A lone arginine projects from a helix otherwise lined with acidic side chains, and it marks the site studied here. The target is an MmcQ/YjbR family DNA-binding protein from an unclassified Vibrio, possibly just one domain of it, and the binder is a nanobody.

Target sequence: DALVFKGKGKMFAISAERGGREYVSVKVKPEDGEVLTSQFIDITPGYHLNKRHWVTVYFNGDAEDGLIQDLCERSYDLVVAKLPKAQRTLLGH

Starting nanobody: QVQLVESGGGLVQAGGSLRLSCAASGRTSSISSVGWFRQAPGKEREFVAVVYLGIGIADYAHSVKGRFTISRDNAKNTVYLQMNSLKPEDTAVYYCAVRLRGSVTPGYAYWGQGTQVTVSS

All structures and binding outcomes here are predictions from a modelled interface, with nothing measured. Residues are numbered sequentially along each chain, not by an antibody scheme. Each candidate is built on and compared with the template, the best design so far.

What happens with phenylalanine in place of Asp59? This binder aspartate, in CDR2, forms a salt bridge with the target's Arg74. Computed binding goes down sharply, and no reliable pose emerges. A neutral ring cannot supply the negative charge that probably secures the arginine.

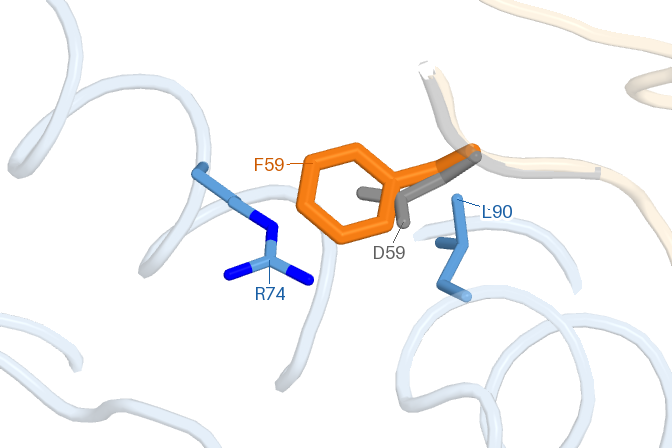
Phenylalanine in place of Asp59 near the target's Arg74 and Leu90, with the old side chain gray, the new one orange and target residues blue. Dashes in these pictures mark polar contacts in a single prediction; only those that persist from model to model count as bonds in the text.

How does proline in place of Arg99 fare? The binder's CDR3 arginine rests against the target's Glu73 and pairs with Asp77. There is a steep drop in computed binding, with no dependable placement. Proline removes both reach and charge, and it may also distort the loop.

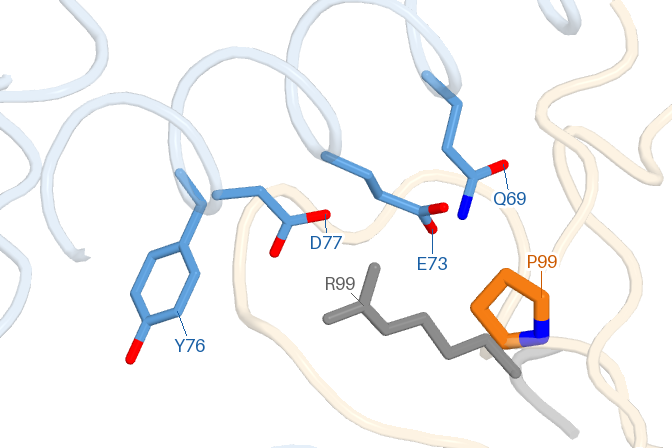
Proline in place of Arg99, with the target's Glu73, Tyr76 and Asp77.

What about glycine in place of Ser32? In the binder's CDR1, this serine donates a hydrogen bond to the target's Glu73. Computed binding goes up, and the candidate becomes the template. The pose shifts, and the glycine only grazes the target's Asp70. Shedding the side chain may let the nanobody settle more comfortably, outweighing the lost bond.

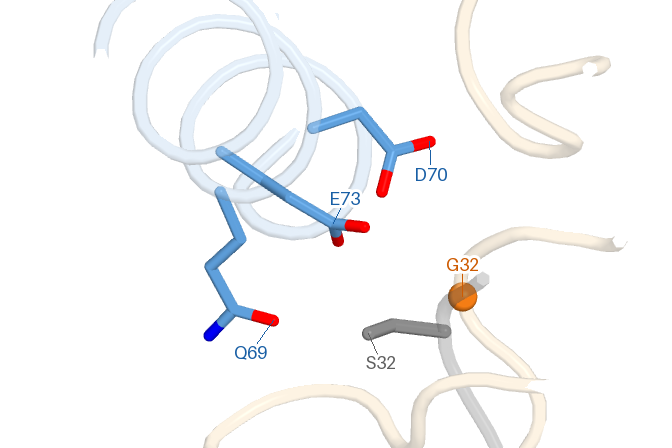
Glycine in place of Ser32, with the target's Gln69, Asp70 and Glu73.

What follows from arginine in place of Tyr52, serine in place of Gly54 and methionine in place of Ile55? In the binder's CDR2, Tyr52 lies against the target's Glu73 and Arg74 and hydrogen-bonds to Asp77. The backbones of Gly54 and Ile55 bond to the target's Asp70, while Ile55 also nestles against that residue, Leu67 and Leu71. Together the edits send computed binding far down, leaving no convincing pose. An arginine beside the target's Arg74 could be repelled, but no single edit can be blamed.

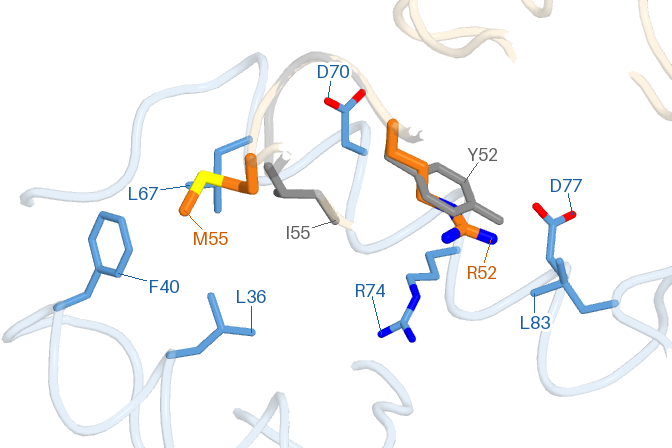
Arginine in place of Tyr52 and methionine in place of Ile55, with target residues including Leu67, Asp70, Arg74 and Asp77.

What does methionine in place of Arg101 do? This CDR3 arginine of the binder makes a salt bridge with the target's Asp70. Computed binding goes down a long way, and the pose becomes uncertain. Methionine is long and flexible but uncharged, so the missing ion pair is a likely cause.

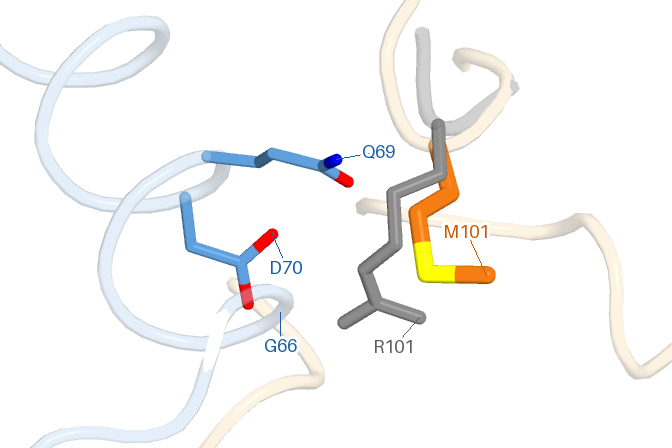
Methionine in place of Arg101, with the target's Gly66, Gln69 and Asp70.

And aspartate in place of Arg101, the binder's partner for the target's Asp70? Again computed binding falls heavily, without a trustworthy pose. The edit would set one acid against another, probably turning attraction into repulsion.

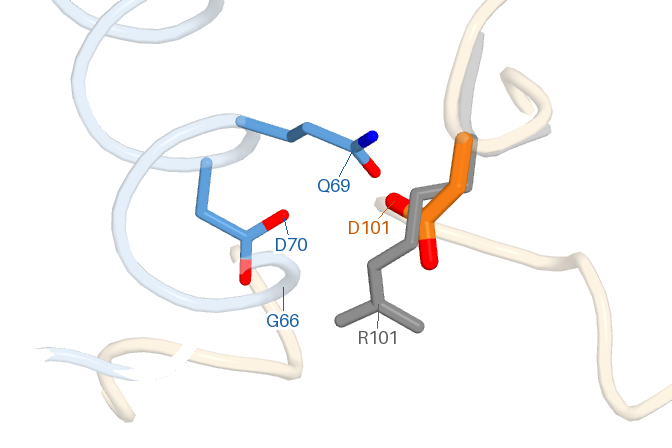
Aspartate in place of Arg101, with the target's Gly66, Gln69 and Asp70.

How does lysine in place of Arg101 compare, given the binder arginine's salt bridge to the target's Asp70? Computed binding is far lower here too, and no clear placement is found. Positive charge alone appears insufficient. Arginine's longer reach and flat guanidinium group, which can hydrogen-bond to both oxygens of a carboxylate, may be what counts.

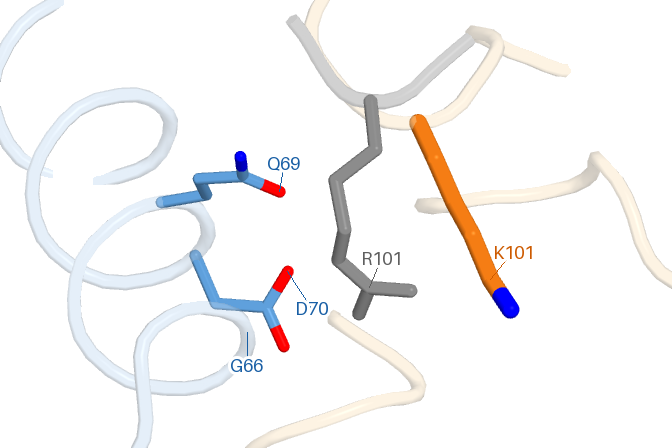
Lysine in place of Arg101, with the target's Gly66, Gln69 and Asp70.

What comes of phenylalanine in place of Arg101, where the binder again pairs with the target's Asp70? The result is a large fall in computed binding. A pose does form, but the ring merely brushes the target's Gln69 and Asp70, and the binder's Ile55 loses touch with the target's Leu71. Like the other replacements, it presumably cannot reproduce arginine's hold on the acid.

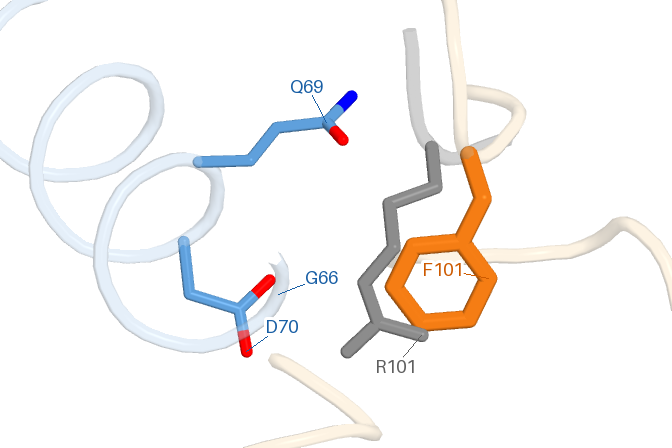
Phenylalanine in place of Arg101, with the target's Gly66, Gln69 and Asp70.

What if arginine in place of Ser33 and alanine in place of Val34 accompany phenylalanine in place of Arg101? The binder's Ser33, in CDR1, hydrogen-bonds to the target's Glu73, its neighbour Val34 makes no lasting contact, and Arg101 pairs with the target's Asp70. Computed binding goes down steeply, with no credible pose. The phenylalanine was already costly alone, so this says little about the CDR1 edits, except that they do not rescue it.

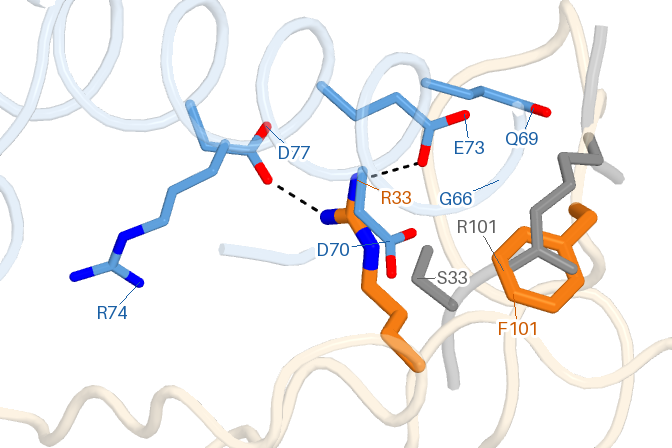
Phenylalanine in place of Arg101 and arginine in place of Ser33, with target residues including Asp70, Glu73 and Asp77.

How does the design respond to tyrosine in place of Asp59? In the current template, this binder aspartate bridges the target's Lys29 and Arg74 and touches Leu83. Computed binding drops far below the template's, and the nanobody finds no settled position. A hydroxyl on a bulky ring is probably a poor substitute for an acid between positive charges.

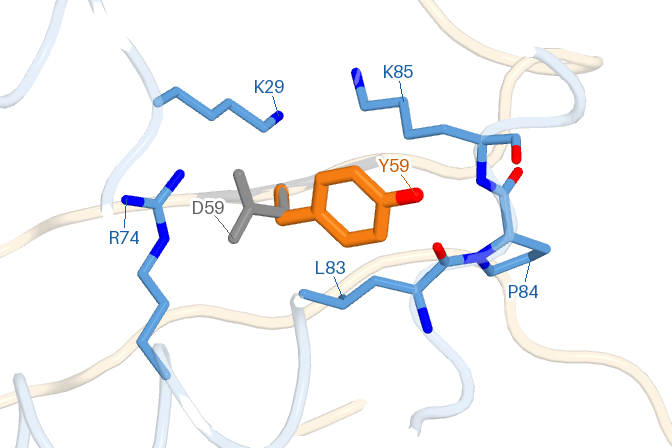
Tyrosine in place of Asp59, with target residues including Lys29, Arg74 and Leu83.

What is the effect of glutamine in place of Ala109? This CDR3 residue of the binder has no consistent contact with the target. Computed binding stays about level, and the template keeps its alanine. The glutamine makes no regular contact either, which likely explains the indifference.

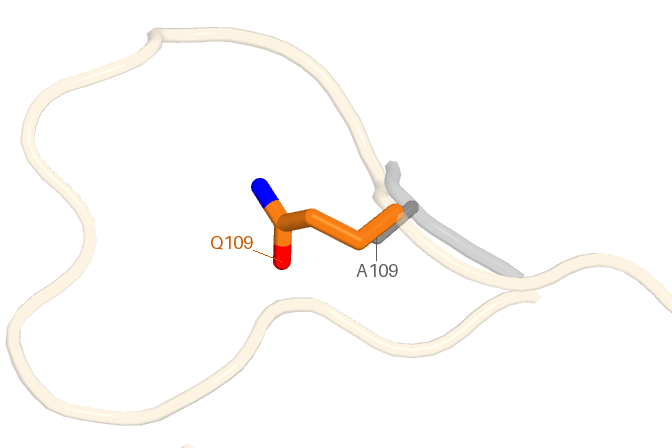
Glutamine in place of Ala109, with no target residue near enough to draw.

Where does glutamate in place of Ile55 lead? The binder's isoleucine sits against the target's Leu67, Asp70 and Leu71, with a backbone bond to Asp70. Computed binding goes down. In a shifted pose, the glutamate keeps that bond and lies against the target's Gly66 and Leu67, but leaves Leu71. Other contacts are traded: the binder's Gly56, for instance, gains a backbone bond to the target's Asp70, while its Ser33 and Arg99 let go of the target's Glu73. A carboxylate probably sits badly among leucines and next to another acid.

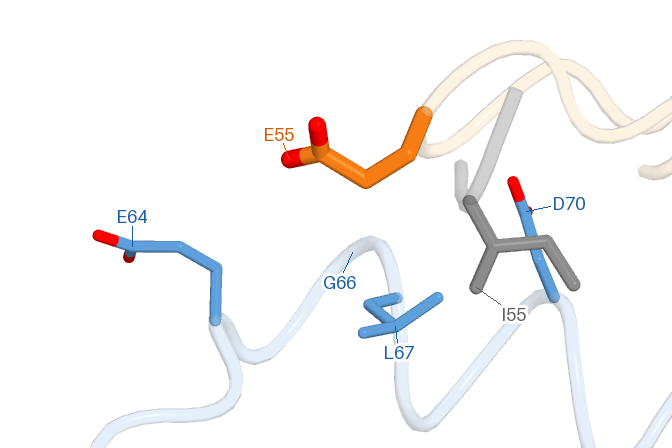
Glutamate in place of Ile55, with the target's Glu64, Gly66, Leu67 and Asp70.

What about phenylalanine in place of Ser33, the binder's hydrogen-bond donor to the target's Glu73? A large loss of computed binding follows, and the pose is unresolved. The ring cannot make that bond and may be too big for the space.

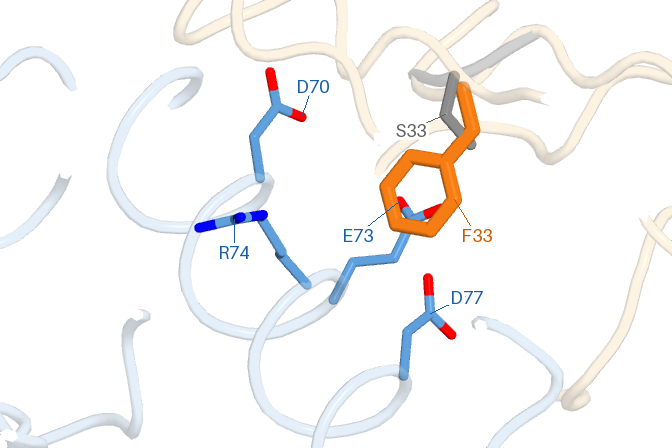
Phenylalanine in place of Ser33, with the target's Asp70, Glu73, Arg74 and Asp77.

How does histidine in place of Asp59 perform? The binder's aspartate pairs with the target's Lys29 and Arg74, alongside Leu83. Computed binding goes down severely, with no reliable arrangement. Histidine is polar but, like phenylalanine and tyrosine, brings a ring and no negative charge, which suggests that this position needs a compact acid.

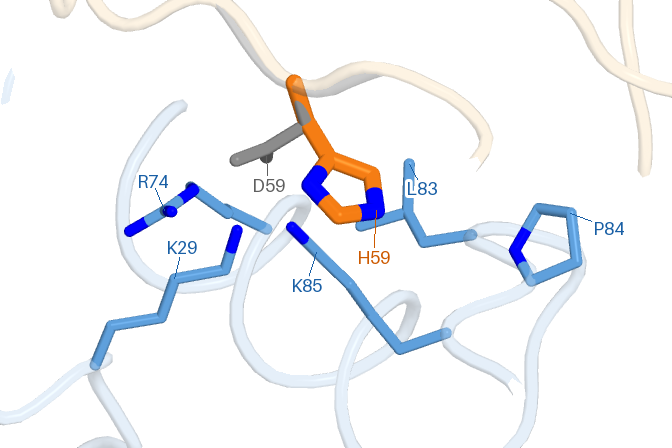
Histidine in place of Asp59, with target residues including Lys29, Arg74 and Leu83.

What happens with arginine in place of Gly54? The binder's glycine meets the target only through a backbone hydrogen bond to Asp70. Up goes computed binding, and this candidate takes over as the template. The arginine retains the bond, lies along the target's Gly66 and Asp70, and forms a salt bridge with Glu64 in a target loop. The gain likely comes from reaching an unused acid while preserving the existing contact.

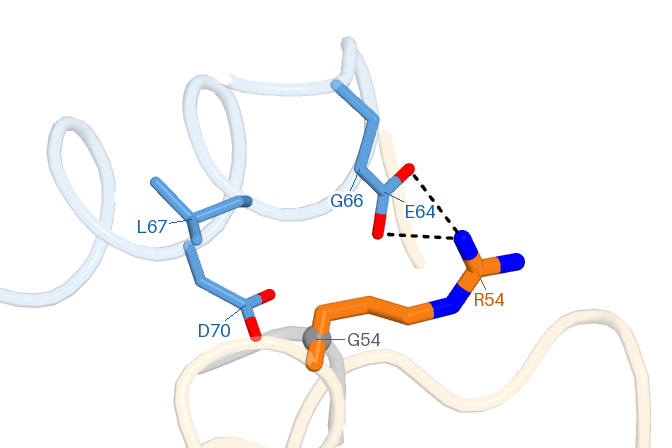
Arginine in place of Gly54, with the target's Glu64, Gly66, Leu67 and Asp70.

What does phenylalanine in place of Gly32 bring? The binder's glycine only skims the target's Asp70 and Glu73. Computed binding goes down. The ring presses against the target's Asp70, Glu73 and Arg74, but the nanobody adopts a different pose. Since glycine outdoes both serine and phenylalanine, leaving room here seems to matter more than adding contact.

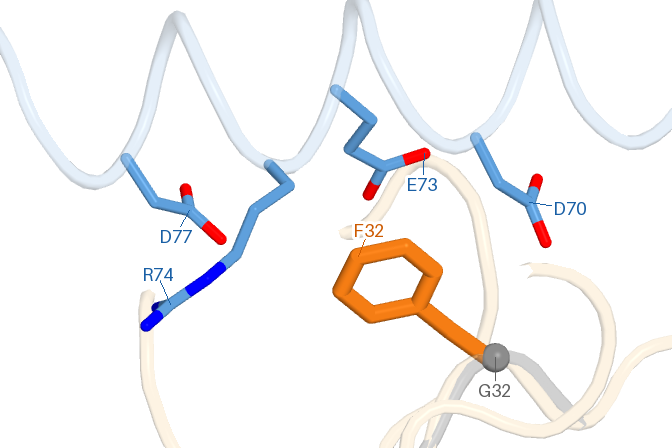
Phenylalanine in place of Gly32, with the target's Asp70, Glu73, Arg74 and Asp77.

What results from glutamine in place of Ser33, asparagine in place of Arg54 and asparagine in place of Asp59? These binder residues engage, respectively, the target's Glu73; its Glu64, Gly66 and Asp70; and its Lys29 and Arg74. Computed binding plunges, and no believable pose remains. Neutral amides cannot form the salt bridges of the binder's Arg54 and Asp59, a plausible cause, though the edits' separate costs are unknown.

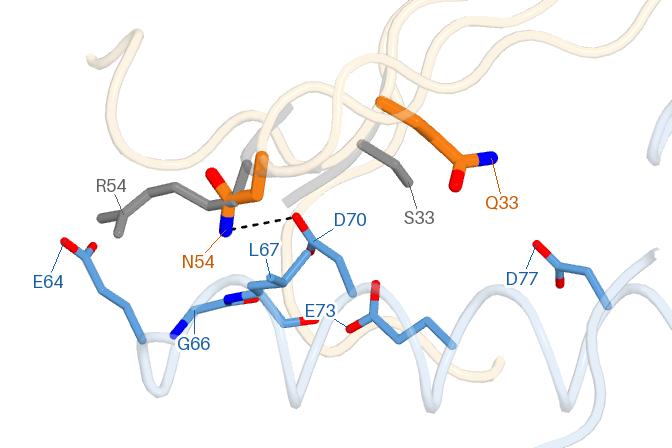
Asparagine in place of Arg54 and glutamine in place of Ser33, with target residues including Glu64, Asp70 and Glu73.

How do leucine in place of Ile57, histidine in place of Thr105 and proline in place of Gly107 fare together? The binder's Ile57, in CDR2, rests on the target's Asp32 and Arg74, while the two CDR3 residues make no sustained contact. Computed binding goes up, and all three edits enter the template. As the pose shifts, the leucine keeps the isoleucine's partners and the binder's Ile55 also reaches the target's Leu36. The histidine settles against the target's Tyr76, which the binder's Pro106 leaves. The new proline makes no steady contact but might stiffen the loop. The credit belongs to the set, since none was tried alone.

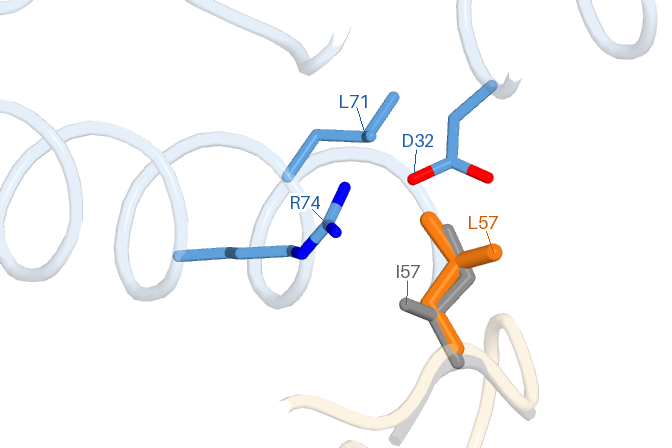
Leucine in place of Ile57, with the target's Asp32, Leu71 and Arg74.

What about serine in place of Tyr52? The binder's ring lies across the target's Asp70, Glu73 and Arg74, and its hydroxyl bonds to Asp77. Computed binding goes down by a wide margin, with no secure pose. Serine keeps a hydroxyl but is probably too short to deliver it or to cover the helix.

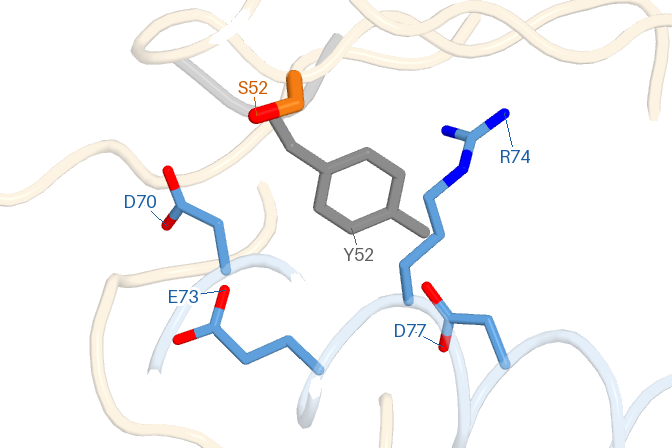
Serine in place of Tyr52, with the target's Asp70, Glu73, Arg74 and Asp77.

The best design overall is the template carrying Gly32, Arg54, Leu57, His105 and Pro107. Its computed binding is far above the starting nanobody's, and its interface is predicted with moderate confidence.

Final nanobody: QVQLVESGGGLVQAGGSLRLSCAASGRTSSIGSVGWFRQAPGKEREFVAVVYLRIGLADYAHSVKGRFTISRDNAKNTVYLQMNSLKPEDTAVYYCAVRLRGSVHPPYAYWGQGTQVTVSS

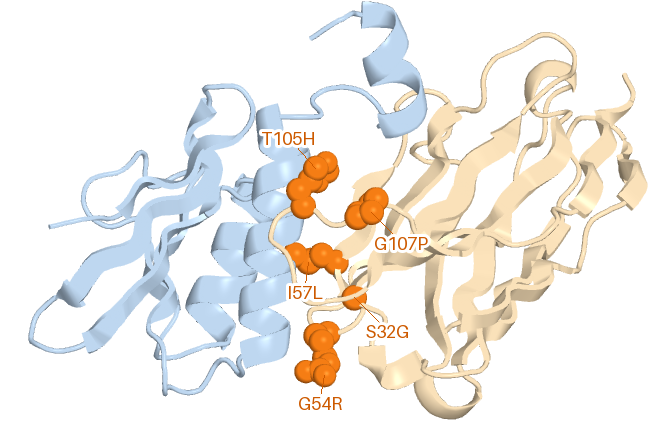
The final complex, with the target pale blue, the binder pale orange and side chains that differ from the start as orange spheres.

For this target, the predictions favor matching each charged patch with its opposite. The binder's Asp59 faces the target's Lys29 and Arg74, its Arg99 pairs with the target's Glu73 and Asp77, and its Arg54 reaches the target's Glu64. Arginine is also preferred at binder position 101, even over lysine, although its earlier bridge to the target's Asp70 is not among the final contacts. One mismatch remains untested: the binder's framework Lys65 lies close to the target's Lys29.

Among those charges, the predictions favor a tyrosine at binder position 52 to span the helix, a small hydrogen-bond donor at 33 for the target's Glu73, and glycine at 32. The binder's hydrophobic Ile55 suits the target's Leu36, Leu67 and Leu71, with the backbone at 54 and 55 bonding to the target's Asp70. At the edges, the binder's Leu57, Val104 and His105 cover the target's Arg74, Phe12 and Tyr76 respectively, though their individual worth is unproven. On the binder, the predictions argue against bulky rings at 32, 33, 59 and 101, an acid at 55, proline at 99, and shrinking the side chain at 52.